The starting design is a 93-residue helical minibinder that rests against a helix and neighbouring strands of its target, the dTTP/UTP pyrophosphatase of Pelotomaculum thermopropionicum. All structures and binding outcomes here are computed predictions, with no measurements behind them.

Target sequence: MKEIVLASSSPRRRDLLKQLGLTFRIMTAGVDETPPGGLTPAEMVEVLAGRKAAAVAGMLEDALVIGADTVVVLNGRVLGKPADREEAAGMLRQLQGTDHTVYTGVAVMDAASKKMQVAHEKTRVFFKSLDEHEIRRYVATGEPMGKAGAYAVQGRAAAFIKGLEGCYTNVVGLPLARLADMLKKFGYNVL

Starting design: NEDEEEKAAENEREFQRLMRILVRLIRGAPGSGNLTEGYDIAVLLVFAYQKGKDKKLFRKLIKMVEKHLKRNGVDLKDVKKFIKELTDLIESM

Here is the predicted structure of the unmutated complex.
């Protein structure tokens, strides 16, 4: 069976892929993650996932390369990774007491044949109301840093997430059900 | 019916073949090596194909591909051949 290469340094995506029982290695190419203008969130994450997969596939002769990209969208605006703890608190003030949508794009590319498939998942996430003390305590854990929307659904933020509509692993960073279907198109059966 | 299913499968194989050619043209371009733009356009073509084959979007993307390949110094014969084959496929679907 073909070697699997994950084109992401995200520990969350690594752990999710391990959860499927796959043997893989990690390789990144340092691509520009600024999307072209005028894209919907779905297009944005698919383009960026594809960019990452294609860049890594170009460095390999034979592998299935998995690329991914995740954005958090609130009221039509993309929330990125917070630059500092104050921005993290600001994002959480916007997210608390309401819902938002998480989009993750996934790309699978066969480095030998150049065949590529792209897809995305979207999931609505519902936050509890949070007061300033709760927000500040969460920010103090450091968990918001490096995370789109300043939270990790599988981390301590689980305490203030009321529920979600869609795919949980999509919110973590890699929609495993969708990925499994995509790998089938390349002749790779996870289950 | 079986004829329609067979044509759809053939279209899919031809589209994937053309996308492989596109990736090779992007990688082989002598220009600045702006692989990011080329890959973005290729991914958007795949997206357009998978999301209901919007011919208006395809025609826009085909113009973007042509411009990108020319700008990055791909042989004009290769560009014209690729663009014609992709256009013919999209218009026949």
């Amino acid at each position: 069976m073909k070697e699997i290469v994950l084109a992401s340094s995200s520990p969350r995506r690594r752990d999710l892929l391990k959860q499927l029982g796959l043997t893989f290695r990690i390789m990144t190419a340092g691509v520009d993650e600024t999307p072209p203008g005028g894209l919907t969130p779905a297009e944005m994450v698919e383009v960026l996932a594809g960019r990452k997969a294609a860049a890594v596939a170009g460095m390999l002769e034979d592998a299935l390369v998995i690329g991914a990209d995740t954005v958090v969208v609130l009221n039509g605006r993309v929330l990125g990774k917070p630059a500092d703890r104050e921005e993290a608190a600001g994002m959480l003030r916007q997210l608390q007491g309401t819902d938002h949508t998480v989009y993750t794009g996934v790309a699978v590319m066969d480095a030998a044949s150049k065949k590529m498939q792209v897809a995305h998942e979207k999931t609505r996430v519902f936050f509890k109301s949070l007061d300033e003390h709760e927000i500040r305590r969460y920010v103090a854990t450091g968990e918001p840093m490096g995370k789109a929307g300043a939270y990790a659904v599988q981390g301590r933020a689980a305490a203030f997430i009321k529920g979600l509509e869609g795919c949980y692993t999509n919110v973590v960073g890699l929609p495993l059900a969708r990925l499994a279907d995509m790998l089938k198109k390349f002749g790779y059966n996870v289950l | 019916n079986e004829d329609e299913e067979e044509k759809a499968a053939e279209n899919e194989r031809e589209f994937q073949r053309l996308m492989r050619i596109l990736v090779r043209l992007i990688r082989g371009a002598p220009g600045s090596g702006n692989l990011t733009e080329g890959y973005d356009i290729a991914v958007l073509l795949v997206f357009a194909y998978q999301k209901g084959k919007d011919k208006k979007l395809f025609r826009k993307l085909i113009k973007m591909v042509e411009k990108h390949l020319k700008r990055n110094g791909v042989d004009l014969k290769d560009v014209k051949k690729f663009i014609k084959e992709l256009t013919d496929l999209i218009e026949s679907m």

The binder's second helix supplies most of the interface. Its Thr36, Tyr39, Asp40, Val43, Leu44 and Phe47 line the target helix from Glu43 to Ala54, and Asp40 forms a salt bridge with target Arg51. Binder Val43 and Val46 also reach target Val118 on a strand. From the binder's first helix, Val23 touches target Lys114 and Arg27 touches target Gly58. Each candidate makes one edit to the parent sequence, meaning the best design so far, and is compared with it.

Q: What is the predicted verdict on R27K: a help, a hindrance or neither for binding?

A: A hindrance. Binder Arg27 lies against target Gly58, close to the like charge of target Lys114. Lysine keeps that positive charge, and the candidate has no reliable docked position, so the contacts cannot explain why it fares worse than arginine.

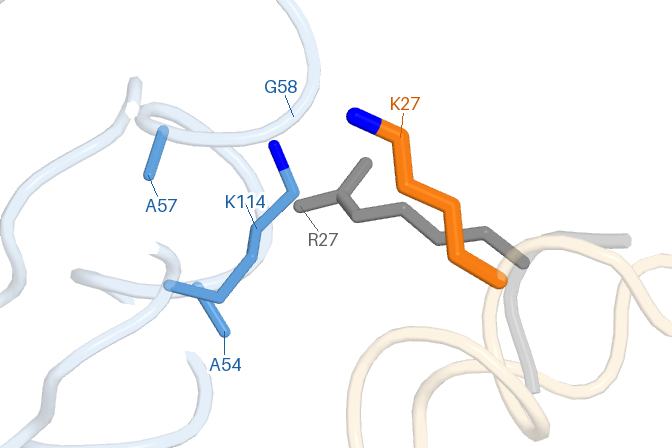
R27K is shown with the old side chain in gray, the new one in orange, and target Ala54, Ala57, Gly58 and Lys114 in blue. Each close-up shows one of several predicted models, with close polar atoms joined by dashes; only those that persist from model to model count as bonds in the text.

Q: In the computational model, does D40K tighten or loosen the complex?

A: It loosens it. Binder Asp40 touches target Val47 and pairs with target Arg51, whereas the lysine candidate cannot be placed with confidence. Reversing the charge probably turns an attraction into a repulsion.

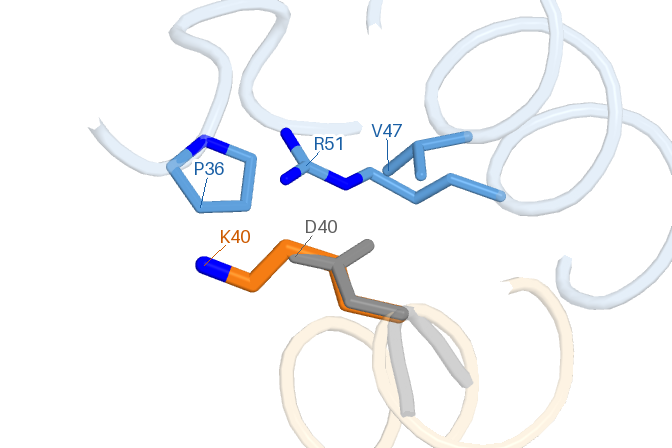
D40K is overlaid on the parent sequence's pose, beside target Pro36, Val47 and Arg51.

Q: Is the binder predicted to bind better with R27L?

A: Yes, better. Leucine trades arginine's contact with target Gly58 for one with target Lys114. Binder Arg24 also gains contact with that lysine, and binder Leu44 with target Glu43. The likely benefit is that leucine removes a repelling charge while offering a nonpolar surface to the lysine's carbon chain. R27L joins the parent sequence.

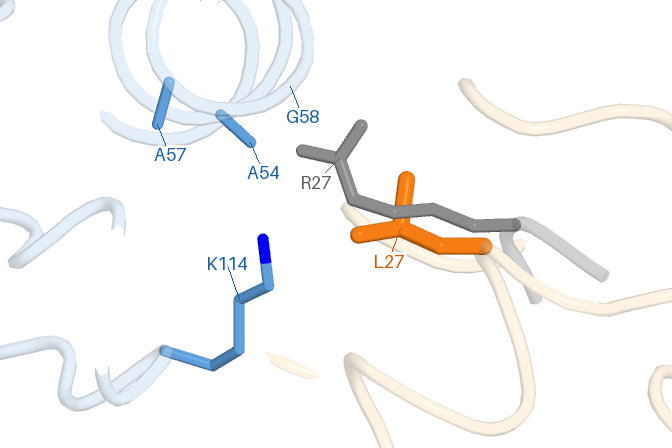
R27L is shown with target Ala54, Ala57, Gly58 and Lys114.

Q: Does the V23K candidate show enhanced predicted affinity over the parent sequence?

A: No, greatly diminished. Val23, on the binder's first helix, leans on target Lys114, and the edit leaves no dependable binding arrangement. A long, positive side chain is presumably a poor neighbour for that lysine.

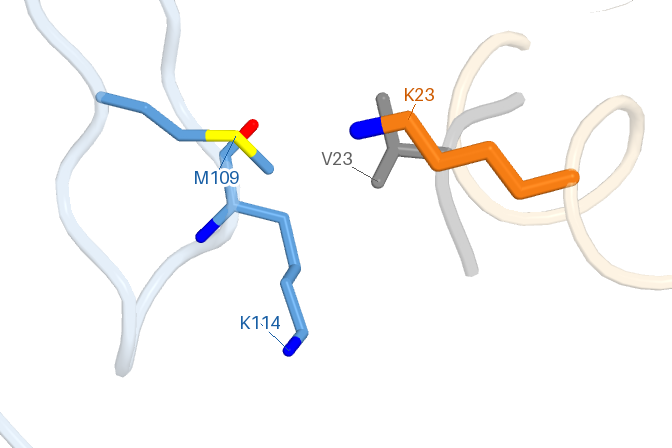
V23K appears beside target Met109 and Lys114.

Q: L44M: keep or toss, going by predicted binding?

A: Toss; modelled binding worsens sharply. Leu44, on the binder's second helix, sits against target Glu43 and Val47. With methionine the binder's placement becomes uncertain. Both residues are hydrophobic, which suggests that leucine's branched shape matters.

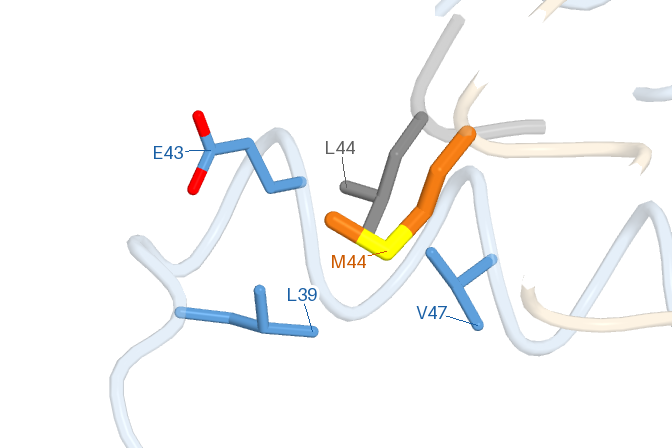
L44M is shown with target Leu39, Glu43 and Val47.

Q: Quick question: does L44F improve predicted binding?

A: No, it is predicted to bind far worse. Leucine's fit against target Glu43 and Val47 again gives way to an uncertain complex. Since neither a flexible chain nor a broad ring substitutes, this spot seems to need more than hydrophobicity. Binder Leu44 stays.

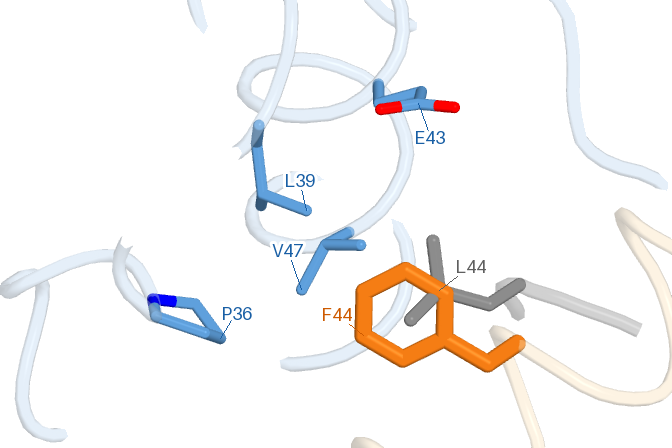
L44F appears with target Pro36, Leu39, Glu43 and Val47.

Q: Is F47M a help, a hindrance or neither for predicted binding?

A: A large help. Binder Phe47 touches target Ala42, Glu43 and Glu46. Methionine keeps both glutamates, leaves the alanine and reaches target Val47 and Val118, perhaps because it can bend into space that a rigid ring cannot.

The interface also shifts elsewhere. Binder Tyr39 gains target Arg51 and Ala55, and binder Gln16 replaces binder Arg20 against target Lys115. Hydrogen bonds from binder Gln16 to target Gln117 and from binder Arg24 to the backbone of target Ser113 disappear. F47M is carried forward with R27L.

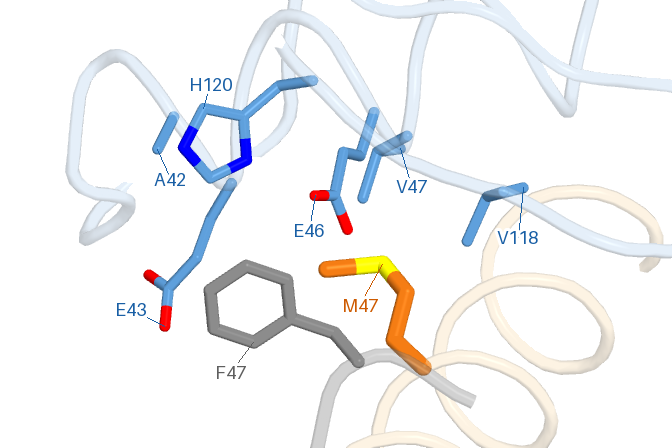
F47M is shown among target Ala42, Glu43, Glu46, Val47, Val118 and His120.

Q: Does N1D tighten or loosen the modelled complex?

A: Neither; it is about the same. At the binder's amino terminus, neither asparagine nor aspartate makes lasting contact with the target, so the added charge probably has little to act on. The parent sequence keeps Asn1.

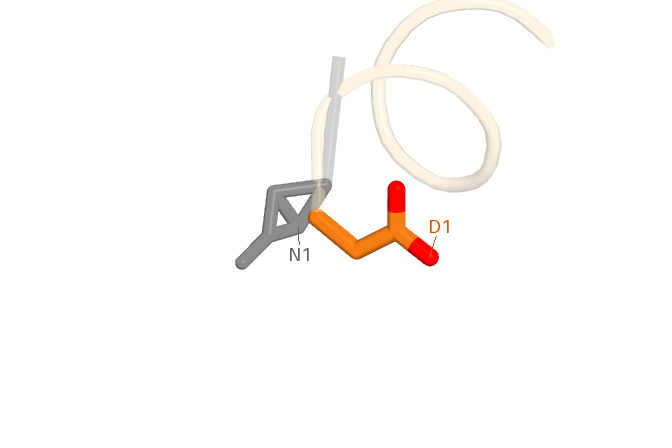
N1D is shown with no target residue near enough to draw.

Q: Is the binder expected to bind better with R20M?

A: No, about the same. Arg20, on the binder's first helix, rests on target Ser113 and Lys114, and methionine preserves both contacts. This suggests that side-chain length matters more here than charge. The edit is not adopted.

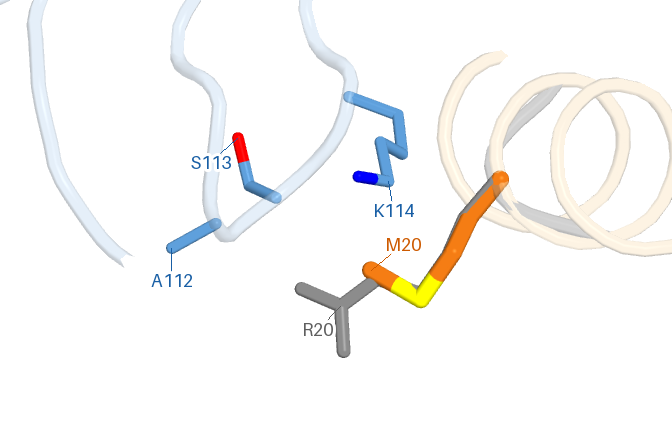
R20M appears beside target Ala112, Ser113 and Lys114.

Q: Does V43K enhance computed affinity over the parent sequence?

A: No, it greatly diminishes it. Binder Val43 sits mid-interface against target Gly50 and Met116, and the lysine candidate finds no convincing way to dock. Glycine's lack of a side chain lets a compact residue approach closely, whereas lysine would probably crowd the site and bury a charge.

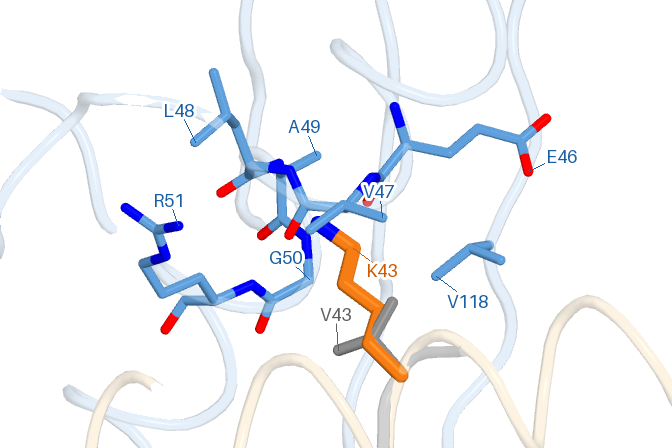
V43K is overlaid on the parent sequence's pose, near target Glu46, Val47, Gly50, Arg51 and Val118.

Q: E91D: keep or toss, as far as modelled binding goes?

A: Either; predicted binding is essentially unaffected. The edit shortens an acidic side chain on the binder's fourth helix, where neither version consistently meets the target. The parent sequence retains Glu91.

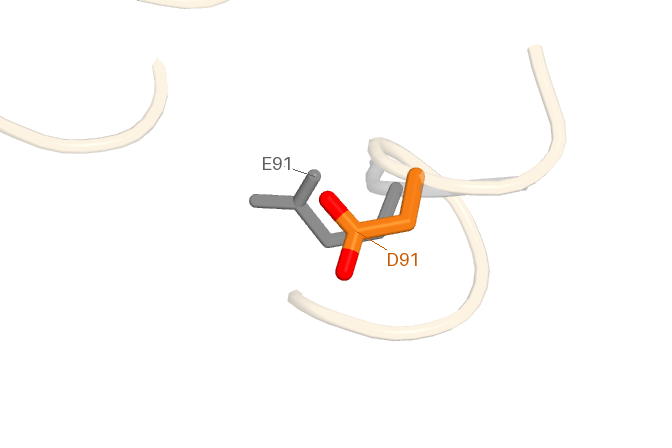
E91D is shown with no target residue within drawing distance.

Q: Briefly, does Q50E make the binder bind better in the model?

A: No, predicted binding is far worse. Gln50, on the binder's second helix, lies against target Gln117 and Val118 and hydrogen-bonds to the latter's backbone. Glutamate only grazes Gln117. It lacks glutamine's amide donor, which plausibly costs the backbone bond. Binder Val43 and Val46 gain target Val118, but Val46 loses target Met116, and binder Tyr39 loses target Arg51 and Ala55.

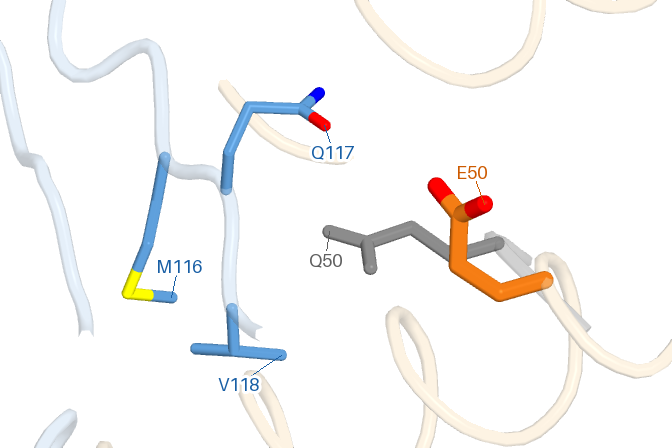
Q50E appears with target Met116, Gln117 and Val118.

Q: What is the computed verdict on R20V: help, hindrance or neither?

A: A hindrance. Valine keeps arginine's contact with target Lys114 but loses target Ser113, and binder Gln50 no longer packs against target Val118. Given that methionine is tolerated here, valine's short reach is a likelier cause than its lack of charge.

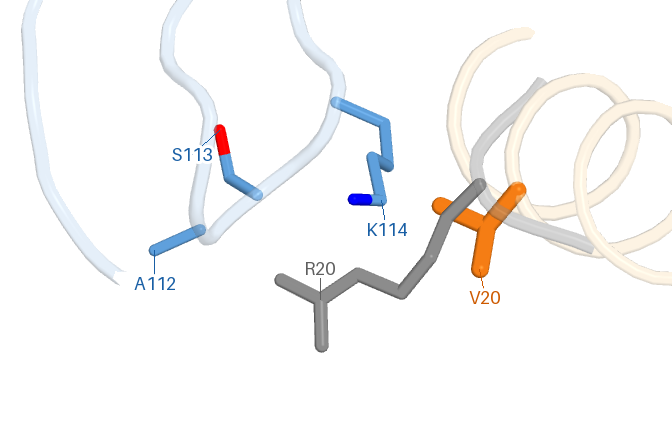
R20V is shown beside target Ala112, Ser113 and Lys114.

Q: In the model, does A42F tighten or loosen the complex?

A: It tightens it. Ala42, on the binder's second helix, has no stable contact with the target, while phenylalanine reaches Met109 and Met116 on the target's strands. Aromatic rings pack well against methionine, and this gain apparently outweighs the loss of packing between binder Gln50 and target Val118. A42F enters the parent sequence.

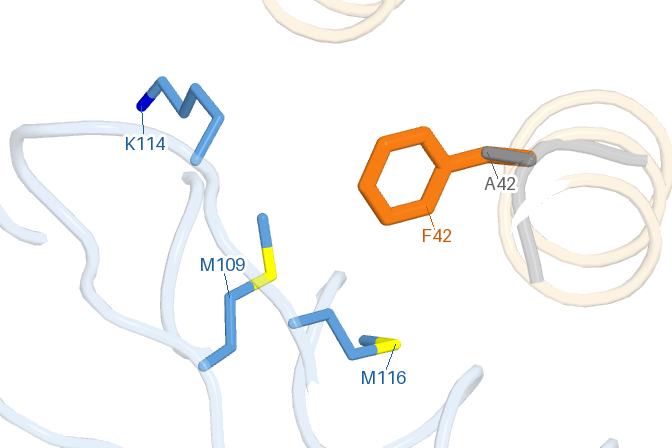
A42F appears with target Met109, Lys114 and Met116.

Q: Does the binder have better predicted binding with M47H?

A: No, worse. Binder Met47 spreads across target Glu43, Glu46 and Val47, and histidine exchanges that packing for a hydrogen bond to Glu46. Binder Val43 picks up target Val47, but the new interactions seem not to repay the lost nonpolar contact. Met47 stays.

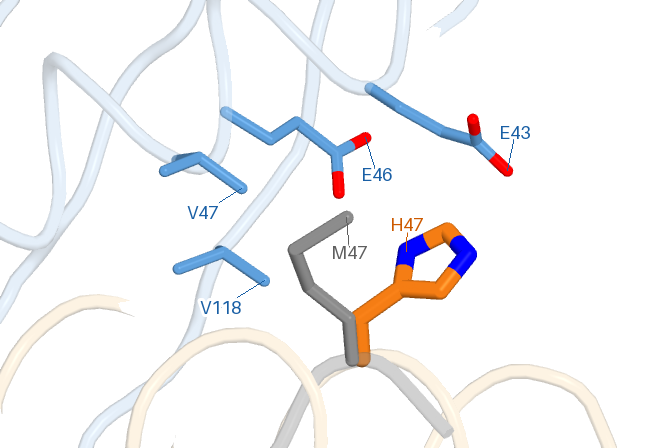
M47H is shown with target Glu43, Glu46, Val47 and Val118.

Q: Does the T36W candidate show higher predicted affinity than the parent sequence?

A: No, comparable. Thr36, on the binder's second helix, touches target Arg51. Tryptophan keeps that contact and adds target Val31 and Asp32. The contacts do not explain why the wider footprint brings no gain, and threonine is retained.

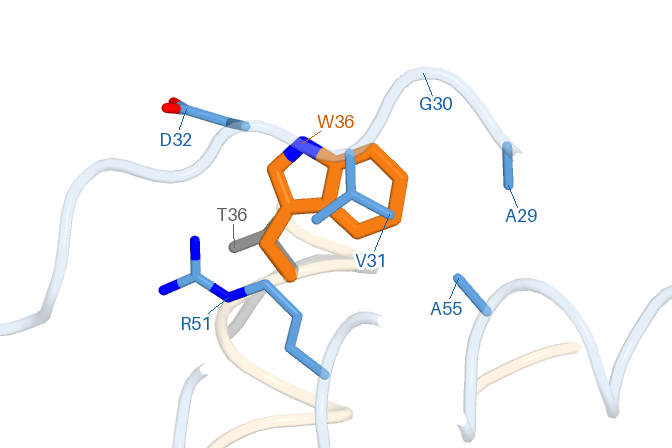
T36W appears near target Val31, Asp32, Arg51 and Ala55.

Q: D40Y: keep or toss, judging by computed binding?

A: Toss; predicted binding worsens. Tyrosine still touches target Val47 and adds target Pro36, but it gives up aspartate's salt bridge with target Arg51. Extra packing appears to be a poor substitute for the charge pair.

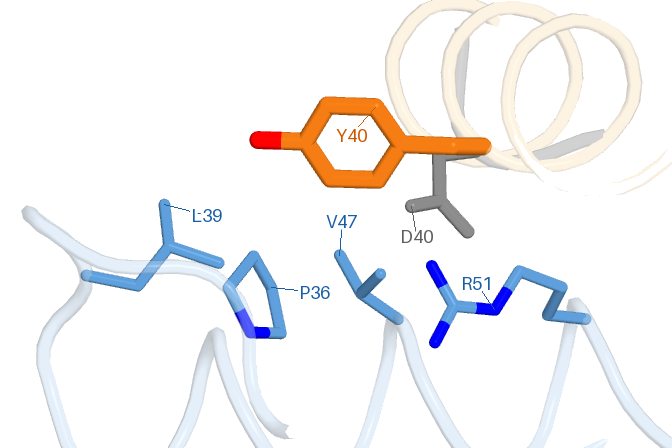
D40Y is shown with target Pro36, Leu39, Val47 and Arg51.

Q: Quick question: does D40G raise predicted binding?

A: No, it lowers it. Glycine only brushes target Arg51, losing both the salt bridge and the contact with target Val47, although binder Val43 now meets that valine. Glycine may also destabilize the helix, but the simplest reading is that lysine, tyrosine and glycine all lack the negative charge this position favors.

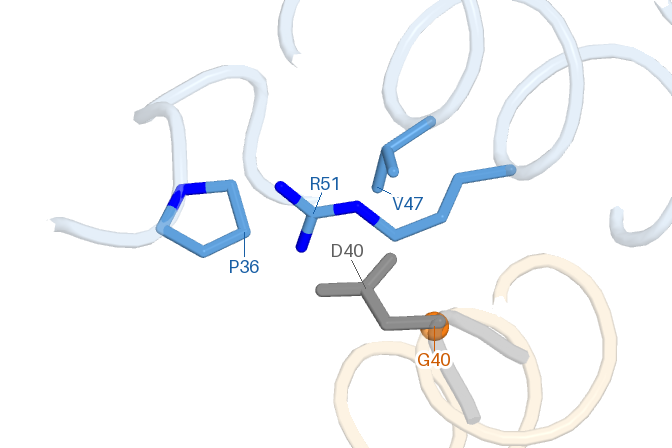
D40G appears beside target Pro36, Val47 and Arg51.

The best design overall carries R27L, A42F and F47M. It is predicted to bind far better than the starting design, and its interface is modelled with confidence.

Final design: NEDEEEKAAENEREFQRLMRILVRLILGAPGSGNLTEGYDIFVLLVMAYQKGKDKKLFRKLIKMVEKHLKRNGVDLKDVKKFIKELTDLIESM

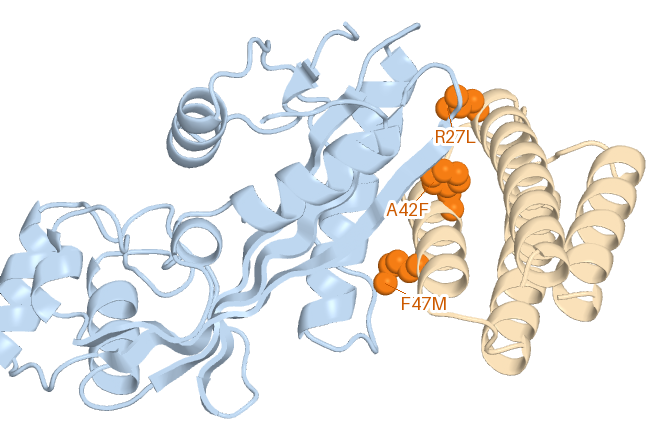
The whole final complex shows the target in pale blue and the binder in pale orange, with the side chains changed by R27L, A42F and F47M as orange spheres.

Against this target, the predictions favor a binder helix with well-fitted nonpolar side chains spanning the target's helix and strands. On the binder, that means compact valine at position 43 over target Gly50 and Met116, and leucine at 44 against target Val47. Flexible methionine suits 47, beside target Glu43, Glu46 and Val47, and an aromatic ring suits 42, against target Met109 and Met116.

Polar interactions flank this patch. The predictions favor an acid at binder position 40 for target Arg51, and glutamine at 50 for the backbone of target Val118. In the final model, binder Tyr39 and Val46 add packing and binder Lys51 pairs with target Glu46, though no candidate tests these positions. Near target Lys114, the binder's first helix does best with a long side chain at 20, valine at 23 and leucine at 27. That leucine has no steady contact in the final model, so its value may lie in removing a positive charge.

The predictions argue against lysine at binder positions 23, 27, 40 and 43, methionine or phenylalanine at 44, valine at 20, a ring at 47, glutamate at 50, and losing the acid at 40. Extra contact alone is not enough: the favored side chains match both the shape and the charge of the surface they face.